User: The target is an RNase H type-1 domain-containing protein from Brassica.

Target sequence: MLCYVDGAWDAITRNCGTDGIFSGEGSRAYPDPISDSRRFVSSALMAECLAIRSAVMYAASLNIKSLVILSDSQSLVKLLKERGSVPALFGILFDIYHFSLLFDVIFFSYVPCLSNVMADSVAKLALSLLNLTSSNGV

Starting binder: MPSLDELLEAARRLRDASRSAPPEIRRQFDEFYDYMEEEAAAARSPEEREEVFQELRQQFSDASAGFARALLAA

Structure prediction before any mutation:
Amino acid sequence: MLCYVDGAWDAITRNCGTDGIFSGEGSRAYPDPISDSRRFVSSALMAECLAIRSAVMYAASLNIKSLVILSDSQSLVKLLKERGSVPALFGILFDIYHFSLLFDVIFFSYVPCLSNVMADSVAKLALSLLNLTSSNGV
Amino acid sequence: MPSLDELLEAARRLRDASRSAPPEIRRQFDEFYDYMEEEAAAARSPEEREEVFQELRQQFSDASAGFARALLAA
């Protein structure tokens, strides 16, 4: 099972939108895309990390045993492959590593932005929708 | 001030409750705690303090959920 993720972050509102788009090999049905949004996000890196956590936890909840997470963030993919840590991301990374143990095979892999256009569009839509409601809620 | 101080106190309590966690996880949480203190000290205006509080509260919520799962699995 493949999952293309993206996180979109707005530095002014500090809102983010995240998504995951599943695809796989063979004839099995794929999960529907996931999307979410979140306020009080401190960086673009955090937004991308939240997207990965959501994808991993959702795939685990569906009992998917083989997963490849595809991200256009080279720095985050490198961090995850090295099992590294960033203090601000501690809790999110903890969940990613913890739920990764439920898979027989899980990989984090880089894809160029041009190969991630659909995930980018969905993340930006989620961000835009939250920005509209946050502005209206002031 | 009560809410930010209370958040830092809760983080200290979680660190103490997680003494049975693996040494690497304890070290990473200590780094996270130090980060929380640094961000809190760097906020100068009331608006900056409110933003930092909300951001740290969510980051701490993520961290505390992870530790709770680890303690139950242990």

Every structure and outcome here is a computed prediction, not a measurement.

Binder Q28, in helix 2, rests against target S85 and F90. Does Q28G give the target a stronger predicted partner?

Advisor: Yes, a far stronger one, and it becomes the current lead. G28 only grazes target F90, but binder F29, Q59 and D62 gain contacts with target F94, A88 and I92, respectively. Removing the side chain may let the helices settle closer.

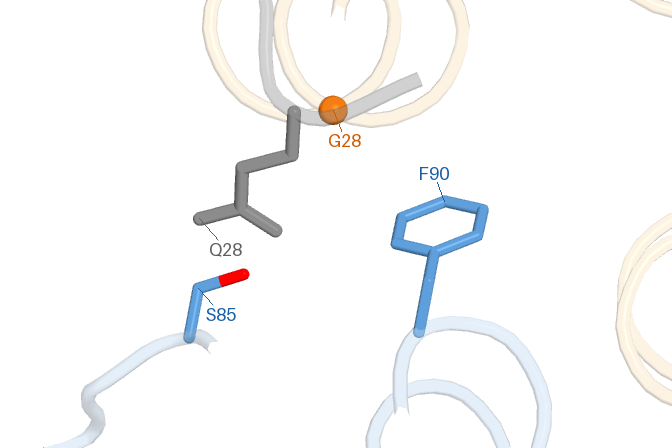
Q28G beside target S85 and F90, with the old side chain gray, the new residue orange and the target's residues blue. Only one of the repeated predictions is pictured each time, with dashes for its possible hydrogen bonds; the discussion ignores those that don't recur across predictions.

User: In helix 3, E55 pairs with target R14 and touches F40 and S42, Q58 lies against target R38 and F40, and R69 pairs with target D95. E55I+Q58Y+R69M: keep or toss?

Advisor: Toss; predicted binding worsens sharply. Y58 keeps the same partners, but I55 touches only target F40 and M69 shifts to target H98. Losing both salt bridges is a plausible cause.

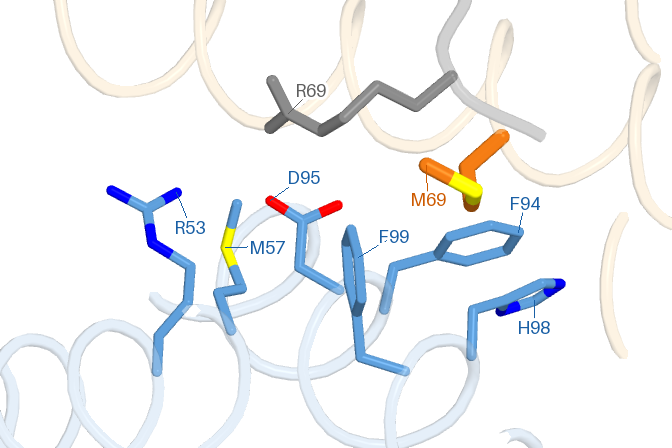
R69M among target R53, M57, D95, H98 and F99.

User: Binder G66, in helix 3, skims target F94 and D95. Tag the G66S mutant: better, worse or tie.

Advisor: Worse, as modelled. S66 meets target G91 and F94, while binder F29 loses target F94. Even this small addition may disturb the neighbouring packing.

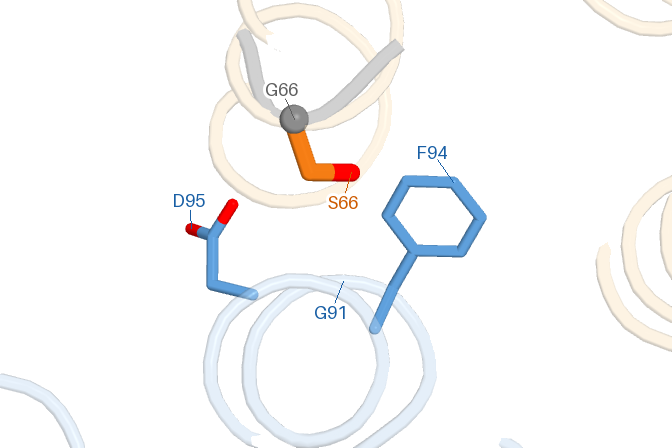
G66S beside target G91, F94 and D95.

User: Binder Q54 touches target F40. Salt bridges join binder E55 to target R14, D62 to target R38 and R53, and R69 to target D95. How is binding affected by Q54H+E55R+D62E+R69E?

Advisor: Very negatively in the prediction, with no reliable bound arrangement. The reversals at binder 55 and 69 would face like charges, which probably hurts, though no swap is isolated.

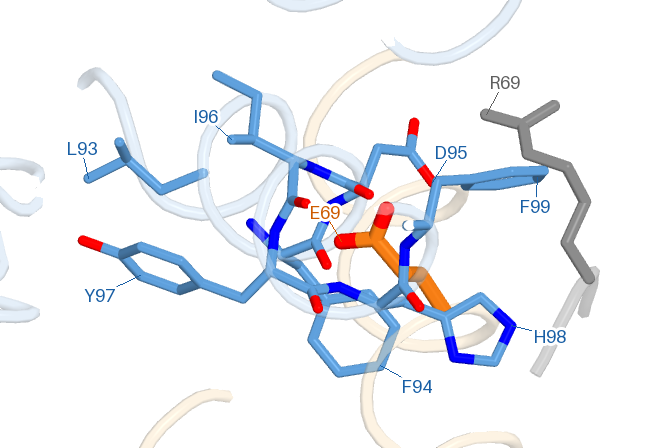
R69E laid onto the earlier design's pose, near target F94, D95, H98 and F99.

User: Binder Q58 touches target R38 and F40, G66 skims target F94 and D95, and binder S64 and A74 make no steady contact. Is Q58M+S64Q+G66S+A74Q expected to bind worse?

Advisor: No, better, and all four swaps join Q28G in the current lead. M58 keeps the same partners, S66 meets target G91 and F94, and binder Q64 and Q74 stay off the interface. Methionine may suit target F40's ring better than glutamine does. Since G66S alone is unfavorable, its companions seem to compensate, but none can be singled out.

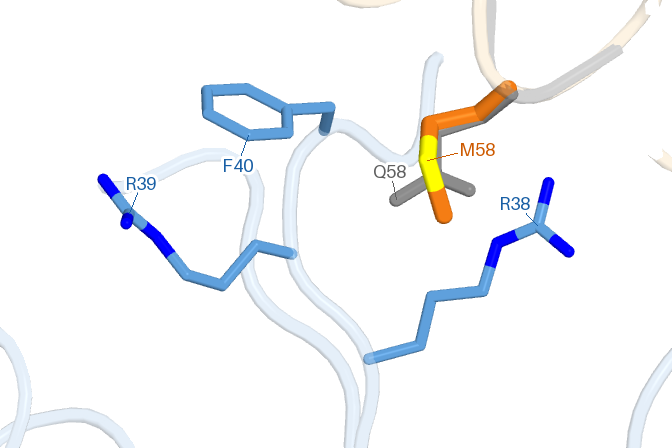
Q58M beside target R38, R39 and F40.

User: Binder I25 touches target F94, Y35 target P87 and A88, Q54 target F40, and Q59 target M46 and A88. Suppose I25V+Y35F+Q54L+Q59S were present. Would this be a poorer binder?

Advisor: Yes, a much poorer one by prediction. The first three swaps keep their partners. S59 hydrogen-bonds to target A88's backbone but leaves target M46, and binder E55 loses target F40. Serine may be too short to fill the space.

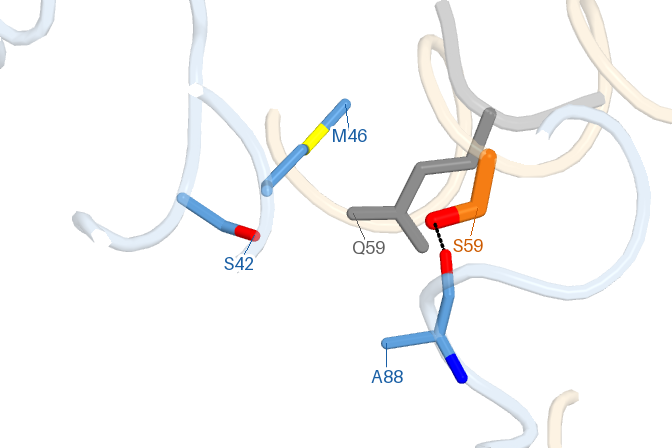
Q59S near target S42, M46 and A88.

User: Binder I25 touches target F94, A63 target F90, and S66 target G91 and F94; binder E31 has no steady partner. Does I25T+E31D+A63G+S66F make a stronger partner than the current lead?

Advisor: No, a far weaker predicted one, without a convincing placement. Phenylalanine probably crowds position 66, while T25 and G63 would offer less nonpolar surface.

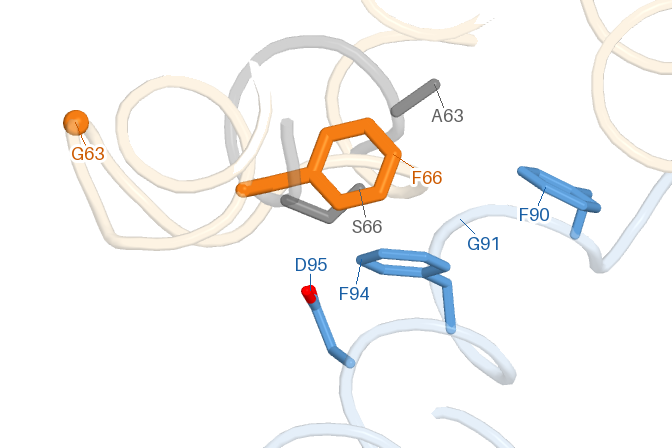
S66F and A63G near target F90, G91, F94 and D95.

User: Binder E55 pairs with target R14 and touches F40 and S42. E55L: keep or toss?

Advisor: Either. Predicted binding is about the same, so the current lead stays. L55 gives up the salt bridge but still touches target F40 and S42, suggesting that nonpolar packing can stand in for the charge.

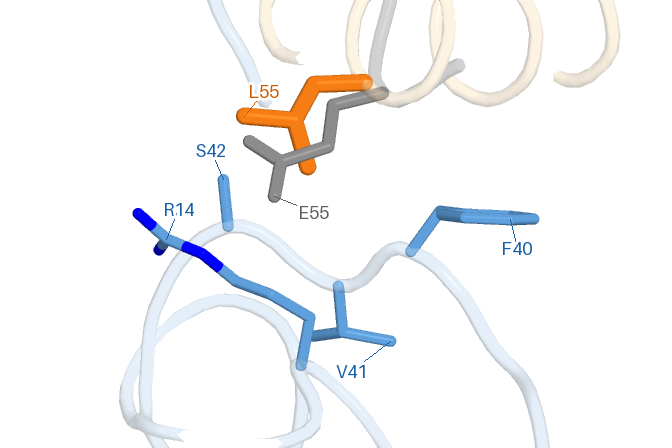
E55L beside target R14, F40 and S42.

User: Binder F32 and A63 sit against target F90, which G28 grazes, and binder E55 pairs with target R14. Tag G28S+F32I+E55R+A63L: better, worse or tie.

Advisor: Far worse, as computed, and no dependable complex emerges. R55 could repel target R14, while the other swaps may spoil the fit around target F90.

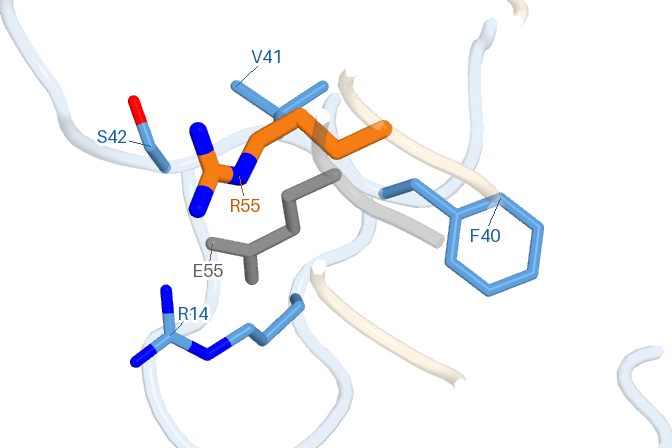
E55R near target R14, F40 and S42.

User: Binder Q59 lies against target M46 and A88. How does Q59L affect binding?

Advisor: Negatively, by a large predicted margin. L59 keeps both partners, and binder S66 gains hydrogen bonds to target D95 and the G91 backbone. However, binder A63 loses target F90 and R69 loses target M57. The local contacts don't explain the drop; branched leucine may shift helix 3.

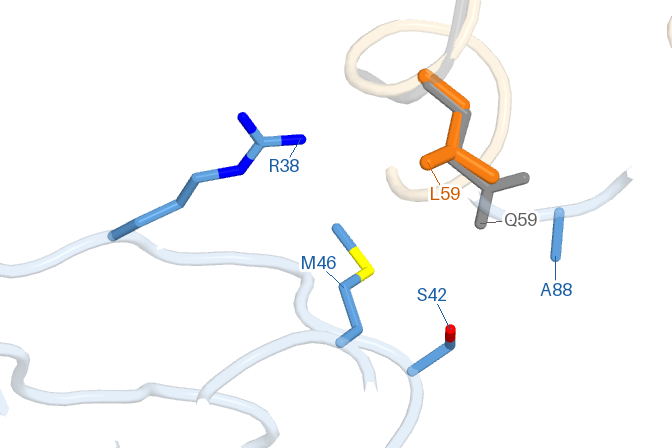
Q59L among target R38, S42, M46 and A88.

User: Binder G28 grazes target F90, F29 rests on it, Q54 touches target F40, and S66 meets target G91 and F94. Is G28L+F29D+Q54E+S66L going to bind worse?

Advisor: Yes, far worse in the prediction, and its position on the target is uncertain. D29 would put a charge against an aromatic ring, and the leucines may overfill tight spaces.

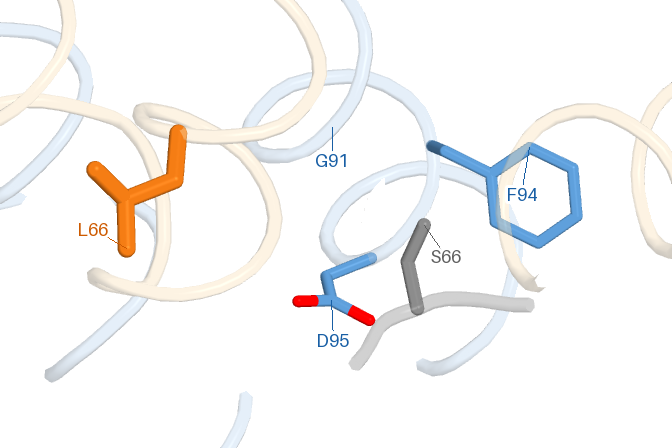
S66L laid onto the earlier design's pose, beside target G91, F94 and D95.

User: Binder F32 touches target F90, Q54 touches target F40, and binder E55 and R69 pair with target R14 and D95. Suppose F32L+Q54M+E55M+R69K were present. Would binding be poorer?

Advisor: Yes, much poorer, as modelled. Both methionines keep their neighbours, though the salt bridge at 55 goes. K69 still pairs with target D95 but leaves target M57, and L32 only brushes target P87 and F90. Binder Q59, D62 and S66 also lose packing, which new hydrogen bonds apparently fail to offset.

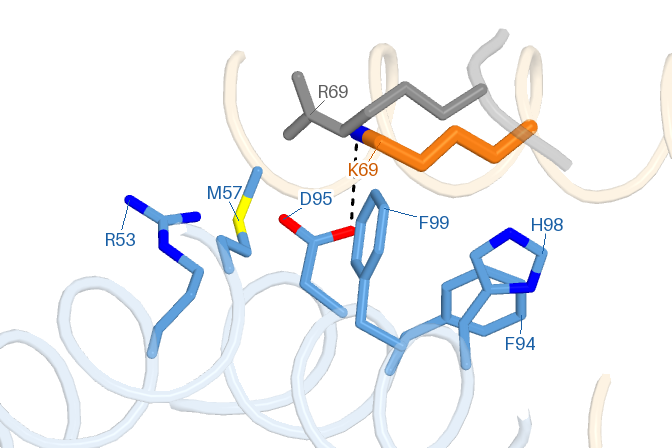
R69K among target R53, M57, D95 and F99.

User: Binder S66 meets target G91 and F94. Does S66A give the target a stronger partner?

Advisor: No, an equivalent one by prediction, so S66 stays. A66 still touches target F94, though binder I25 no longer does. Binder R69 moves from target R53 and M57 toward D95 and H98. The serine hydroxyl seems dispensable.

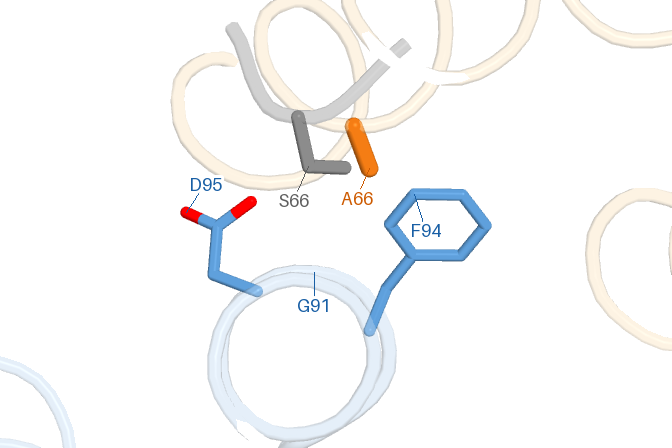
S66A beside target G91, F94 and D95.

User: Binder F29 touches target F90, Y35 target P87 and A88, and E55 target R14, F40 and S42. F29V+Y35I+E55P: keep or toss?

Advisor: Toss; computed binding falls steeply, with no trustworthy arrangement. Helix 2 loses two aromatic rings, and proline may distort helix 3. Either could contribute.

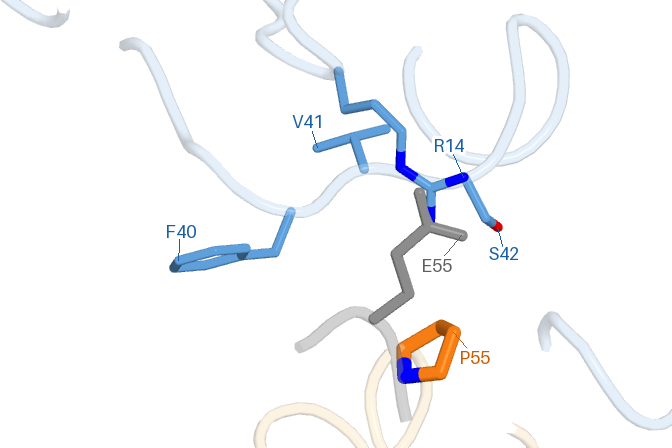
E55P near target R14, F40 and S42.

User: Binder G28, F29 and A63 surround target F90, and M58 lies against target R38 and F40. Tag G28Q+F29V+M58D+A63V: better, worse or tie.

Advisor: Much worse in the prediction, and the binder finds no clear seat. Restoring Q28 undoes a favorable swap, the valines probably alter the fit around target F90, and aspartate seems ill suited to covering target F40.

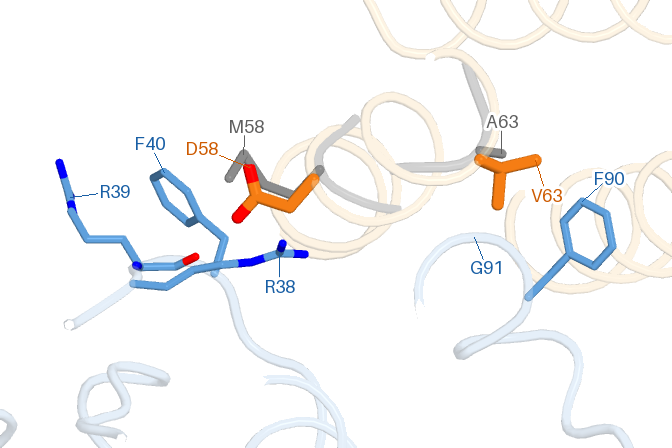
M58D and A63V laid onto the earlier design's pose, near target R38, F40, F90 and G91.

User: Binder G28 grazes target F90, F29 rests on it, and S66 meets target G91 and F94. How is binding affected by G28Y+F29Y+S66G?

Advisor: Very negatively, as modelled. Y28 reaches target S85, F90 and F94, but binder Y29 and G66 only skim the surface. Binder Q59 loses target M46, and R69 loses target M57. Bulk at 28 may gain local contacts while propping the rest away.

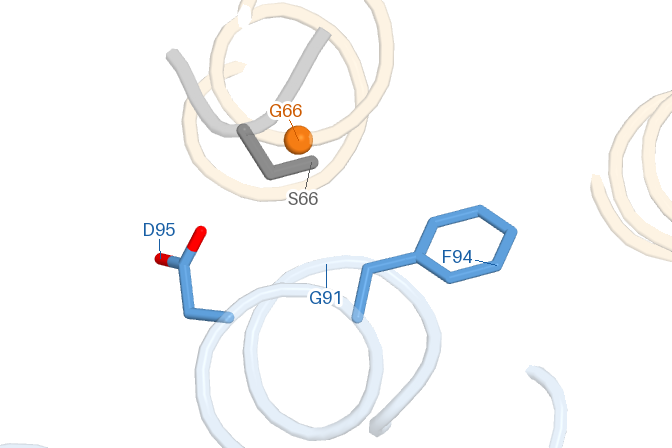
S66G beside target G91, F94 and D95.

User: Binder E55 and R69 pair with target R14 and D95, and binder A73 brushes target H98. Is E55S+R69F+A73G expected to bind worse?

Advisor: Yes, the predicted drop is large. S55 hydrogen-bonds to target R14, F69 lies against target M57, H98 and F99, and G73 has no steady contact. Both original salt bridges go. Since E55L is tolerated, the lost charge at 69 or lost packing at 55 is a likelier cause than the lost charge at 55.

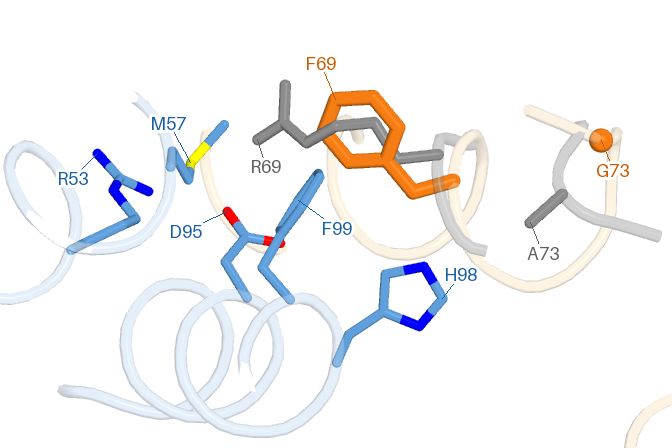
R69F and A73G near target M57, D95, H98 and F99.

User: Binder E55 touches target R14, F40 and S42, binder S61 has no steady partner, and A73 brushes target H98. Suppose E55L+S61L+A73S were present. Would this be a poorer binder?

Advisor: No, a better one by prediction, and it becomes the current lead. L55 lies against target R14, F40 and S42, L61 makes no steady contact, and S73 still brushes target H98. E55L alone ties, so the gain seems to need one or both companions, though their contacts don't show why.

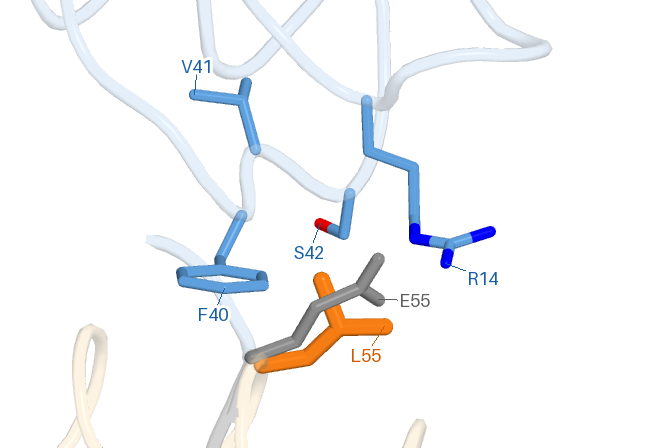
E55L beside target R14, F40, V41 and S42.

User: Which design ranks best overall?

Advisor: The one carrying Q28G+E55L+Q58M+S61L+S64Q+G66S+A73S+A74Q. It is predicted to bind far better than the start, with a confidently modelled interface.

Final binder: MPSLDELLEAARRLRDASRSAPPEIRRGFDEFYDYMEEEAAAARSPEEREEVFQLLRMQFLDAQASFARALLSQ

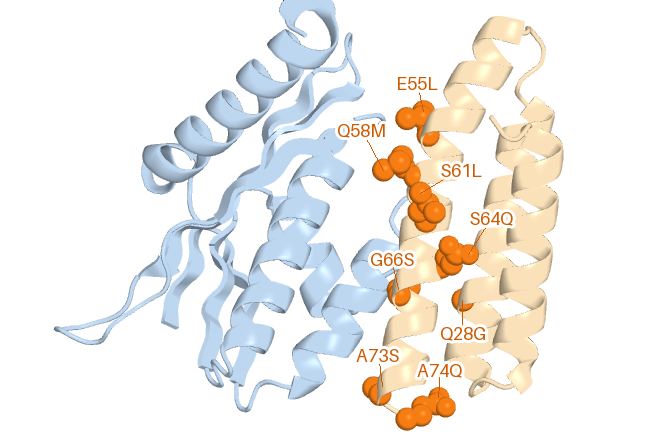
The final complex, with the target pale blue, the binder pale orange and side chains that differ from the start as orange spheres.

User: What does this target want from a binder?

Advisor: The predictions favor close nonpolar packing around target F90 and F94, supplied by binder I25, F29, F32, A63 and A70, with Y35 covering target P87 and A88. They favor glycine at binder 28 and a small residue at 66, where serine and alanine tie and glycine beats serine in an earlier lead.

Target F40 is covered by binder Q54, L55 and M58, with either leucine or glutamate tolerated at 55. Binder 59 favors glutamine against target M46 and A88; leucine alone is very costly there.

Salt bridges complete the modelled interface: binder E51 with target R14, D62 with target R38 and R53, and R69 with target D95.

The predictions disfavor bulk at binder 28 or 66, resizing A63, removing the helix 2 aromatics, arginine or proline at 55, and replacing R69. Those warnings come mostly from combined swaps, so each one's share remains uncertain.